The target is a Roadblock/LAMTOR2 domain-containing protein from a Candidatus Lokiarchaeota archaeon, and the chain used here may be one domain of it.

Target sequence: MKDVINSTQICNFLDDVEHNFPNFVAAVISDSDGLPIGSKIPKGFQYQENILALEAITREKGFLENSNYIKVKVALNEDKSVRLLLLLNKPKNYLNGFKNLKRIVQRQMLF

The site is largely a helical surface, with exposed hydrophobic residues such as Phe98, Leu101 and Val105 beside the charged Lys102. It is bordered by a strand (Ile70 to Lys73), a loop (Lys90 to Asn93) and the end of the chain (Leu110 and Phe111). The binder is a three-helix miniprotein of 68 residues, so any higher residue number belongs to the target.

Starting binder: MSEKEKMKAEAREKFREILREAKKKNNYDFFFKIQIEAEKAIRRGVKPSELAQELIEVIDEVAEEEDQ

Backbone model:
């Protein structure tokens, strides 16, 4: 992809993600070096943007391993230079969890 | 059955096992476990779009199964 990602495109993407997940908490888009490209993080959130951007590029283990959040980490482009971390609140039951997973797969945000 | 169809079928069954465990235990590690198995299948040559279709179908199938 040769197009330059601008802040408006990032904001629109993150707004769309937030809209599609009722249990949305936060999201950060990071480059391959762990530098944040954009984010949607509530005020007073316990983790800073730069920390979440590093988590987005961490494969298995991360500092959020023991958190109460569902963590979705996915590459957004073919060469995997743009990565998303999506944090969702844990739903009350597995059916809502399955709905979350299905939506993520349908939107190509899991693999 | 071709090699790729075999790998796809194997991935589908692994997804089913993971989702059944999640349903039984009501845990949320299954997102990561699904992602790992998908990556394995993709490395073996399964197309991501085909794998996504398999996973969507299995999610619906496991959700409809009777509880134990």
């Amino acid at each position: 992809m040769k197009d330059v990602i601008n802040s408006t495109q990032i904001c629109n993407f993150l707004d769309d993600v937030e809209h599609n997940f009722p249990n949305f908490v936060a999201a950060v888009i990071s480059d391959s070096d762990g530098l944040p490209i954009g984010s949607k993080i509530p005020k007073g959130f316990q983790y800073q943007e730069n920390i979440l951007a590093l988590e987005a590029i961490t494969r298995e283990k991360g500092f959020l391993e023991n958190s109460n959040y569902i963590k979705v980490k996915v590459a957004l482009n073919e060469d995997k230079s743009v990565r998303l971390l999506l944090l969702l609140n844990k739903p009350k039951n597995y059916l809502n969890g399955f709905k979350n997973l299905k939506r993520i797969v349908q939107r190509q945000m899991l693999f | 059955m071709s090699e790729k169809e075999k790998m796809k079928a194997e991935a589908r069954e692994k997804f089913r096992e993971i989702l059944r465990e999640a349903k039984k235990k009501n845990n949320y590690d299954f997102f990561f476990k699904i992602q790992i198995e998908a990556e394995k299948a993709i490395r073996r040559g399964v197309k991501p779009s085909e794998l996504a279709q398999e996973l969507i179908e299995v999610i619906d199938e496991v959700a409809e199964e009777e509880d134990q």

All structures and binding effects below are computed predictions, and none has been tested by experiment. Each trial mutates the running best, which at first is the starting binder.

Trial 1 combines Ile56Thr and Ala63Val in the third helix and scores below the running best. Ile56 packs against the target's Lys102, Val105 and Gln106, whereas the smaller, polar threonine only grazes the first two. Val63 gains packing on Leu95 and Phe98, and the binder's Ala22 also settles against Phe98, but these gains apparently fail to repay the loss.

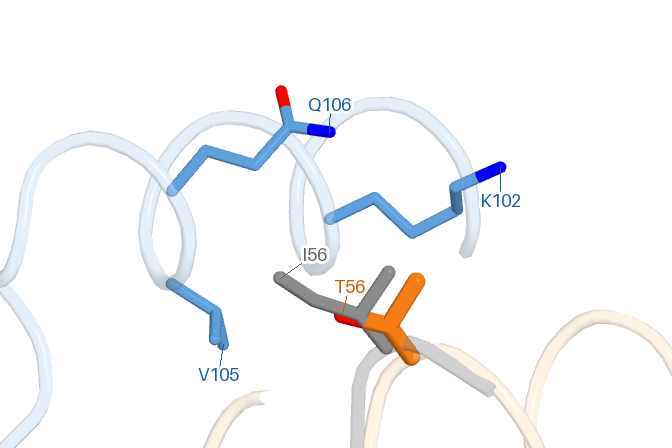
Ile56Thr beside the target's Lys102, Val105 and Gln106, with the old side chain gray, the new one orange and target residues blue. The close-ups each come from a single predicted structure, whose polar contacts are dashed; only those that persist from model to model count as bonds in the text.

Trial 2, Lys23Arg with Ile56Phe, scores far below the running best, and no reliable bound arrangement emerges. Arginine keeps the charge of Lys23, which lies on the target's Tyr94. Phenylalanine is the more drastic change, since a rigid ring may not fit where isoleucine meets Val105, though either mutation could be responsible.

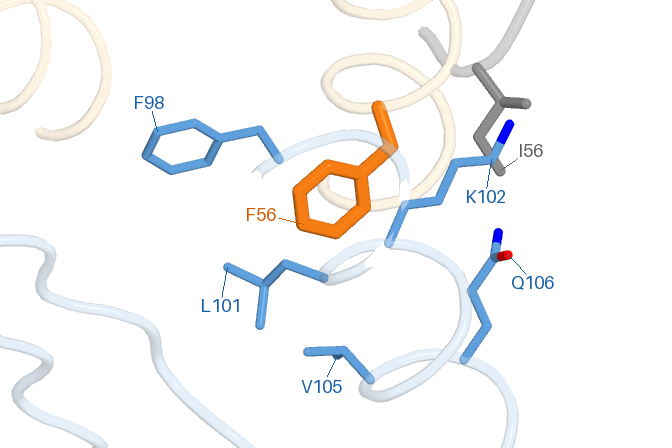
Ile56Phe with the target's Lys102, Val105 and Gln106.

Phe31Asp and Gln35Tyr, in trial 3, also score far below, leaving the binder's placement uncertain. Both lie in the second helix. Phe31 sits among the target's Ile70, Leu101 and Ile104, where burying a charge should be costly. Gln35 hydrogen-bonds to the backbone of Lys73 and Leu110, a bridge that tyrosine is unlikely to reproduce.

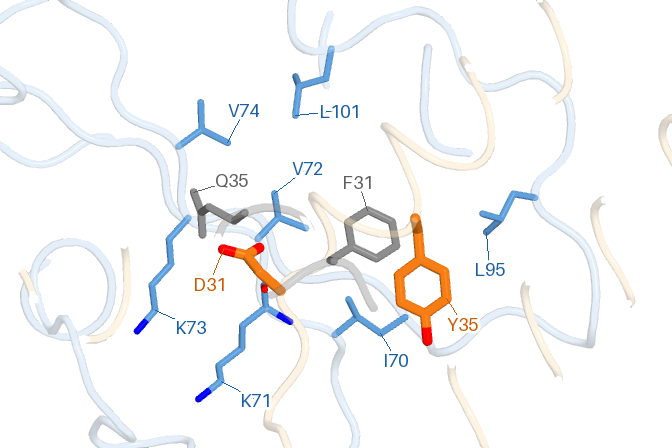
Phe31Asp and Gln35Tyr near the target's Ile70, Lys73 and Leu101.

In trial 4, Ala22Glu and Asp60Asn score far below the running best, without a dependable model of the complex. Ala22, in the first helix, lightly brushes the target's Tyr94 and Phe98, so glutamate would bring charge next to aromatic rings. Neutral asparagine gives up the salt bridge from Asp60 to Lys102.

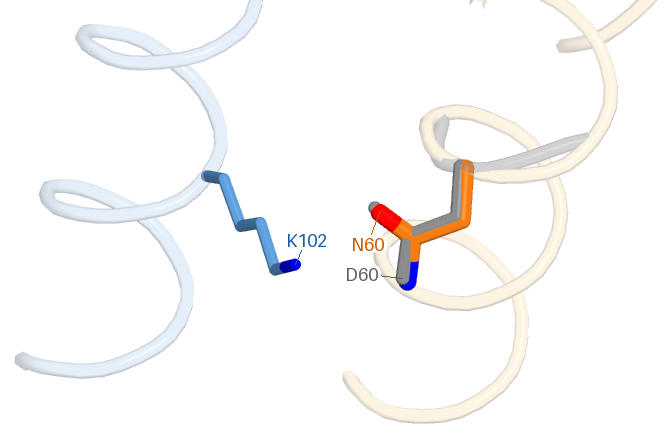
Asp60Asn, overlaid on the earlier pose, with the target's Lys102.

Trial 5 makes Tyr28Phe and Phe30Val in the loop after the first helix and scores above the running best. Tyr28 packed on the target's Ile70, Lys90 and Pro91 and hydrogen-bonded to the loop backbone. Phe28 instead lies on Tyr94, Gly97 and Phe98, taking over much of the patch that Phe30 covered, while Val30 has no lasting contact. The binder's Asn26 now meets Asn93, and its Asp29 packs on Ile70 and bonds to the Lys71 backbone. The loop may fit better with one ring than two. Both mutations are carried forward.

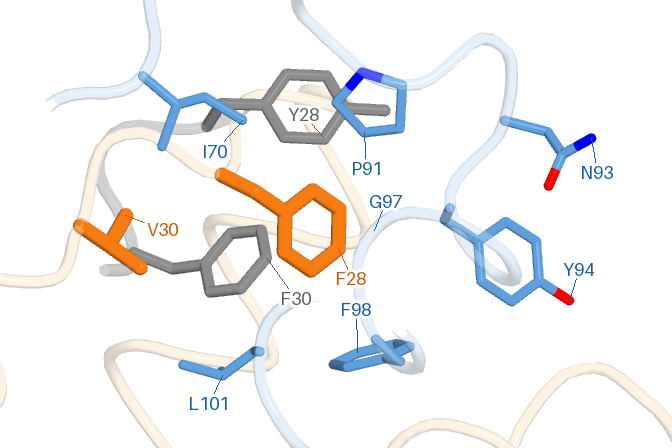
Tyr28Phe and Phe30Val with the target's Pro91, Tyr94, Gly97 and Phe98.

With Asn26Leu and Glu66Leu, trial 6 scores far below the new running best and yields no trustworthy pose. Asn26 packs on the target's Asn93 and hydrogen-bonds to the Tyr94 backbone, a bond that leucine's side chain cannot make. Glu66 has no regular partner on the target, making position 26 the likelier cause.

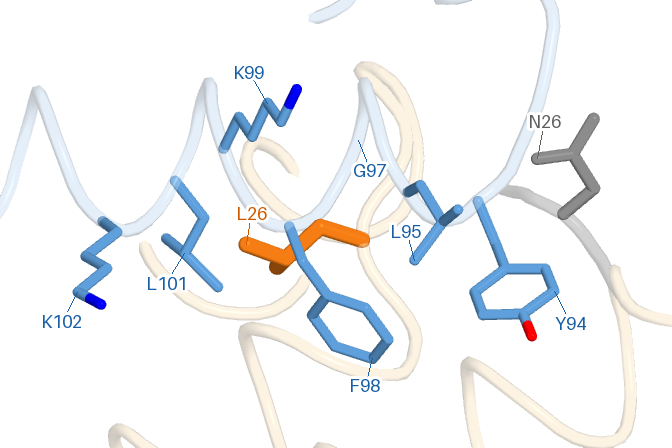
Asn26Leu, overlaid on the earlier pose, near the target's Tyr94 and Phe98.

Trial 7 introduces Phe28Ser and Phe32Ala, and the pair scores above the running best. Ser28 leaves the helical patch for the target's loop, hydrogen-bonding to the Pro91 backbone and packing on Pro91 and Asn93. Ala32 gives up the contacts that Phe32 made with the target's Arg59 and Glu60. The binder's Asp29 trades its salt bridge with Lys71 for one with Lys90, and its Ile34 gains packing on Leu110. Shedding two rings plausibly lets the binder seat better against this polar edge, though their separate effects are unknown. Both mutations join the running best.

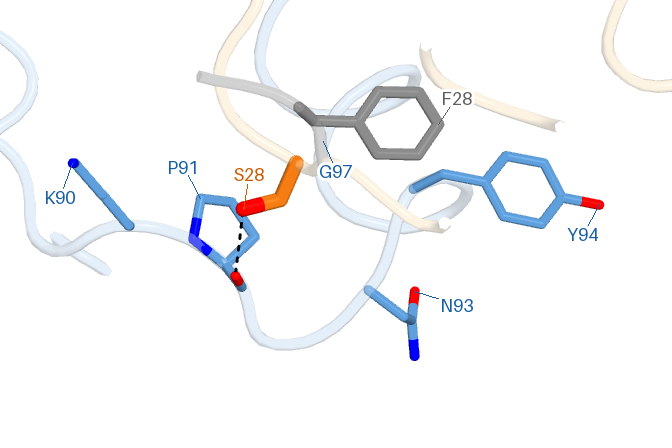
Phe28Ser with the target's Lys90, Pro91 and Asn93, the old binder overlaid on the new pose.

Ser28Phe and Phe31Met make up trial 8, which scores far below the running best. The binder shifts, Phe28 returns to the target's Tyr94, Gly97 and Phe98, and the Asp29 salt bridge to Lys90 disappears. Where Phe31 packed on Ile70, Val72, Ile104 and Leu110, methionine only skims Leu101 and Ile104. A flexible chain seems a poor substitute for the broad ring.

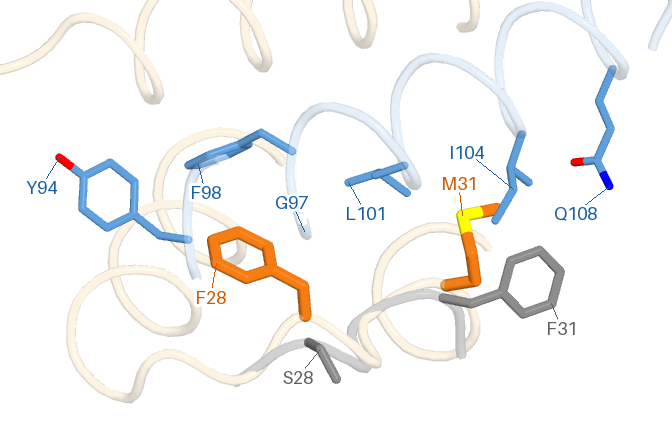
Phe31Met and Ser28Phe with the target's Tyr94, Phe98, Leu101 and Ile104, the old binder overlaid on the new pose.

Trial 9 pairs Leu19Tyr with Gln35Phe and scores far below, with no convincing complex. Leu19, in the first helix, rests on the target's Phe98, where tyrosine may be too large. Phenylalanine at 35 has no polar group to continue the bonds to Lys73 and Leu110.

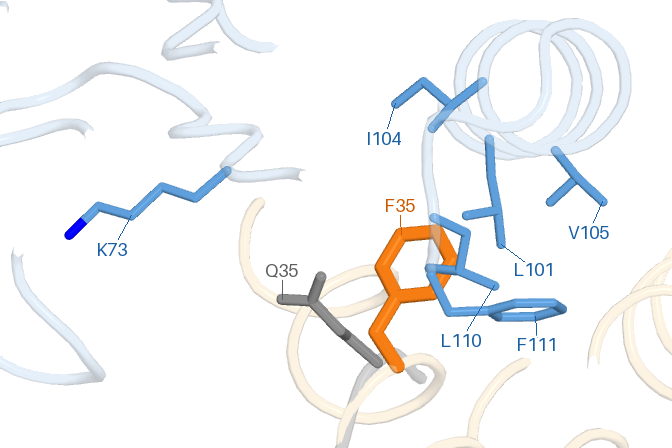
Gln35Phe, overlaid on the earlier pose, with the target's Lys73, Leu110 and Phe111.

For trial 10, Phe31Ile and Leu51Asp score far below the running best, and the docking is unresolved. Isoleucine is hydrophobic but may lack the reach to span the target's Ile70 and Leu110. Aspartate puts a charge where Leu51, in the third helix, packs on Phe111.

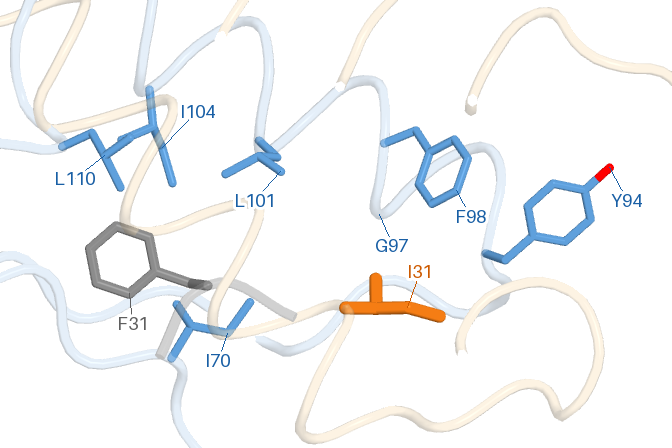
Phe31Ile, overlaid on the earlier pose, among the target's Ile70, Ile104 and Leu110.

Trial 11 tries Ser28Phe with Ile42Leu and scores far below. Phe28 covers the target's Pro91, Gly97, Phe98 and Leu101 but loses serine's hydrogen bond. Leu42 touches Phe111, as isoleucine did. Some packing is gained elsewhere, while Asp29, Ile34 and Pro48 lose theirs on Lys90, Leu110 and Phe111, respectively. Phe28 belonged to an earlier running best, so its value may depend on its neighbors.

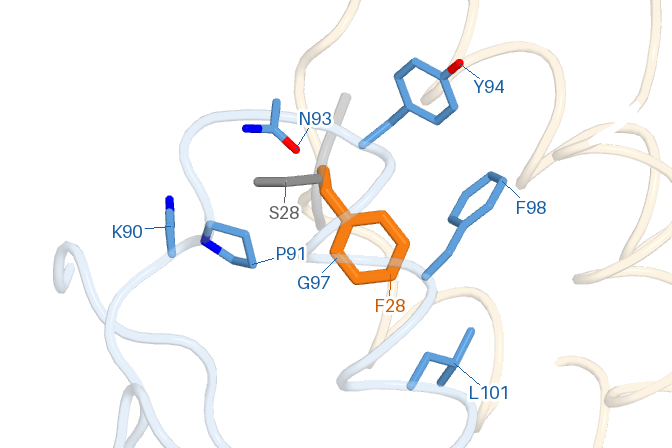
Ser28Phe with the target's Pro91, Gly97, Phe98 and Leu101.

Ala32Phe with Ile42Leu, in trial 12, scores far below the running best and finds no reliable placement. Ala32 has no steady target contact, so the restored ring might crowd the interface. Leucine also changes the branching of a side chain that meets Phe111. The earlier contacts do not settle which matters more.

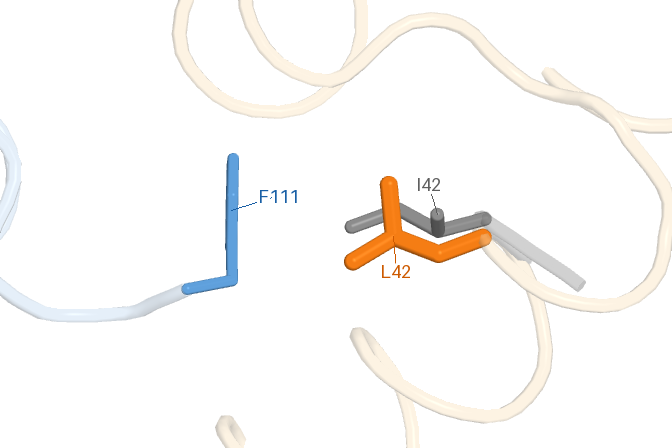
Ile42Leu, overlaid on the earlier pose, beside the target's Phe111.

In trial 13, Leu19Tyr and Ala22Ile score far below, with the bound arrangement in doubt. Both enlarge the first helix where it faces the target's Phe98. Although Ala22 makes only slight contact, that need not mean there is room for more.

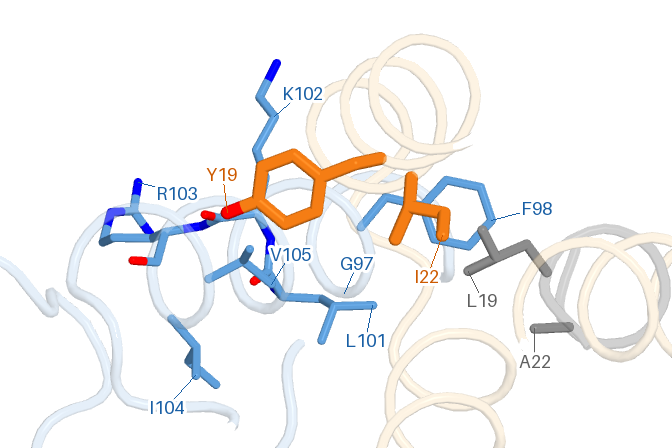
Leu19Tyr and Ala22Ile, overlaid on the earlier pose, near the target's Phe98 and Leu101.

Trial 14, Gln35Met plus Ala63Lys, scores far below the running best and produces no credible pose. Methionine is close to glutamine in size but lacks the amide that bonds to the target's backbone. Lysine places a long, charged chain where Ala63 now packs on Phe98.

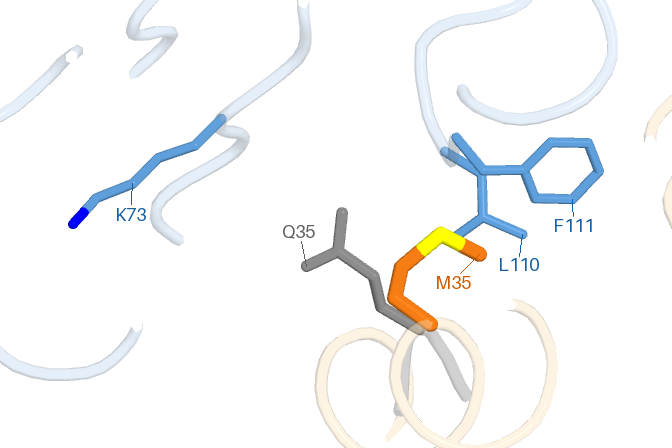
Gln35Met, overlaid on the earlier pose, with the target's Lys73, Leu110 and Phe111.

The loop mutations Asn26Glu and Asp29Glu, in trial 15, score far below. The binder shifts and neither glutamate holds a target contact. The bond to the Tyr94 backbone and the salt bridge to Lys90 are gone, and Ser28 lets go of Pro91 and Asn93. Position 29 keeps its charge, which suggests that charge alone cannot secure this loop.

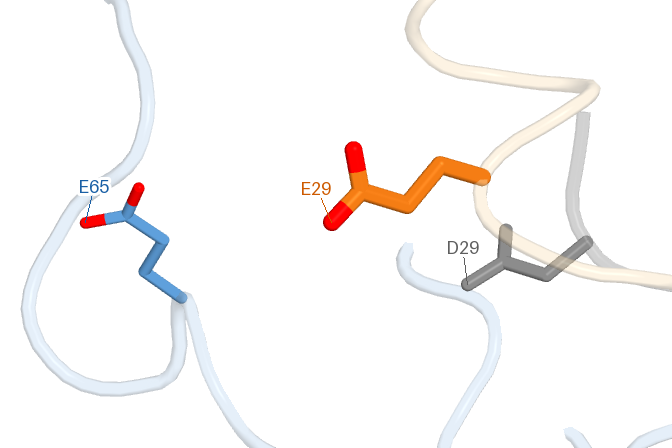
Asp29Glu with the target's Glu65, the old binder overlaid on the new pose.

Trial 16 brings in Leu19Met and Asn26Ile and scores far below the running best, lacking a dependable pose. Methionine is a fairly mild change against the target's Phe98. Isoleucine removes the amide beside Asn93 and Tyr94, as leucine and glutamate did, which points toward position 26 without isolating it.

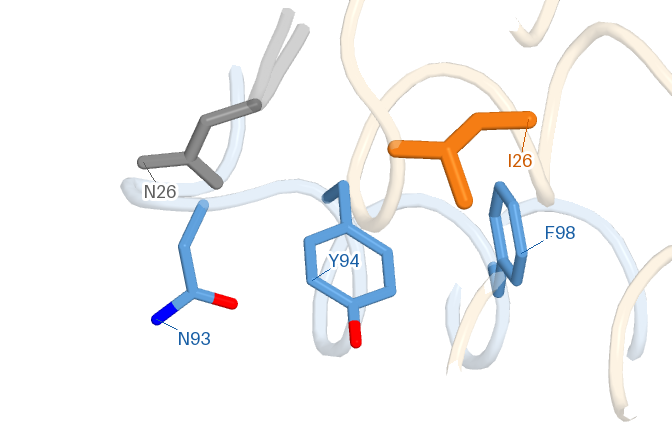
Asn26Ile, overlaid on the earlier pose, with the target's Asn93, Tyr94 and Phe98.

Leu19Tyr and Asp29Val score far below in trial 17, where the binder has no clear placement. Valine cannot form a salt bridge with the target's Lys90, and tyrosine again adds bulk at Phe98. Either could account for the drop.

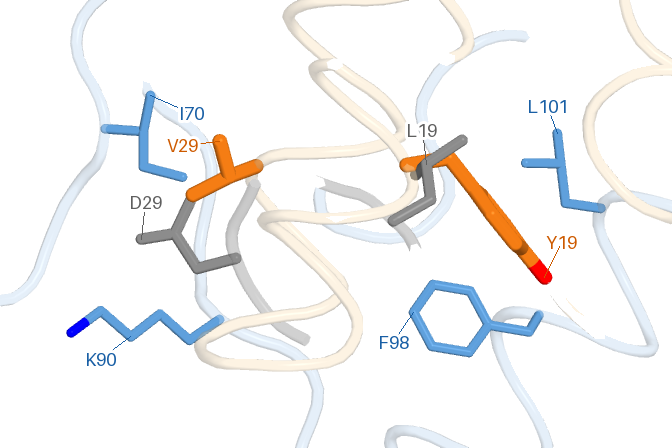
Asp29Val and Leu19Tyr with the target's Ile70, Lys90, Phe98 and Leu101.

Trial 18 combines Phe31Tyr and Ile59Glu and scores far below the running best, with no reliable complex. Tyrosine adds a hydroxyl among hydrophobic target residues. Ile59, in the third helix, packs on Phe98, Leu101 and Lys102. Glutamate could in principle pair with the lysine, but probably at the cost of burying charge against the other two.

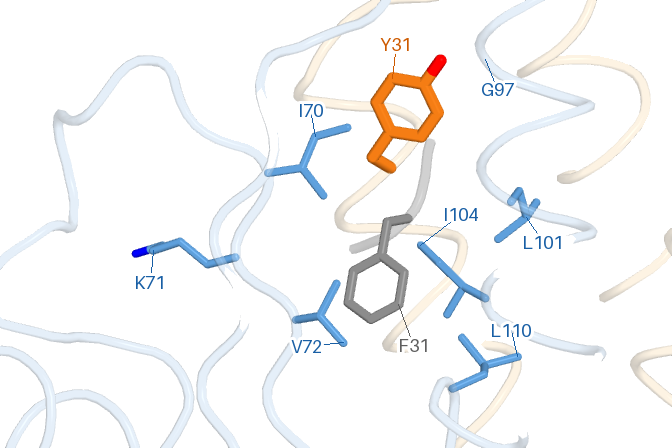
Phe31Tyr, overlaid on the earlier pose, among the target's Ile70, Val72, Ile104 and Leu110.

The best design overall comes from trial 7. It scores above the starting binder, has a confidently predicted interface, and differs from the start by Tyr28Ser, Phe30Val and Phe32Ala.

Final binder: MSEKEKMKAEAREKFREILREAKKKNNSDVFAKIQIEAEKAIRRGVKPSELAQELIEVIDEVAEEEDQ

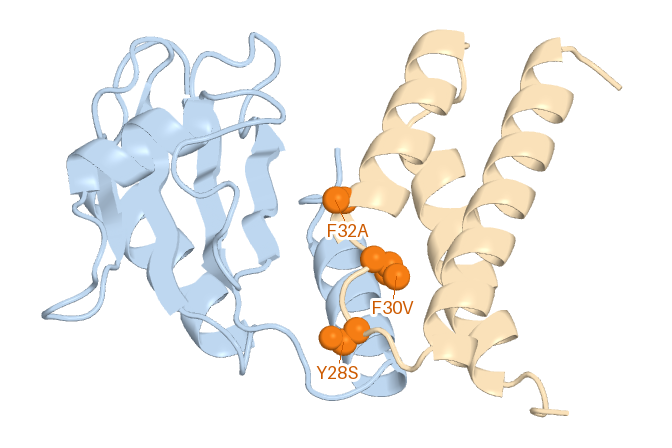
The whole final complex, with the target pale blue, the binder pale orange and the side chains that differ from the start as orange spheres.

Because the mutations come in pairs, preferences at single positions remain inferences. The predictions favor a closely fitted hydrophobic center: phenylalanine at binder position 31 against the target's Ile70, Val72, Ile104 and Leu110, and aliphatic side chains at 19, 55, 56, 59 and 62 along the target's helix from Phe98 to Val105. The binder's Ala38, Ile42, Pro48 and Leu51 gather around Phe111.

Around that center, they favor polar side chains of the appropriate length: Asn26, Ser28 and Gln35 for hydrogen bonds to the target's backbone, and Asp29 and Asp60 for salt bridges to Lys90 and Lys102. Modest side chains at 28, 30 and 32 together do better than the original aromatic cluster. The predictions disfavor charge on the hydrophobic patches, added bulk facing Phe98, and replacing the amides at 26 and 35.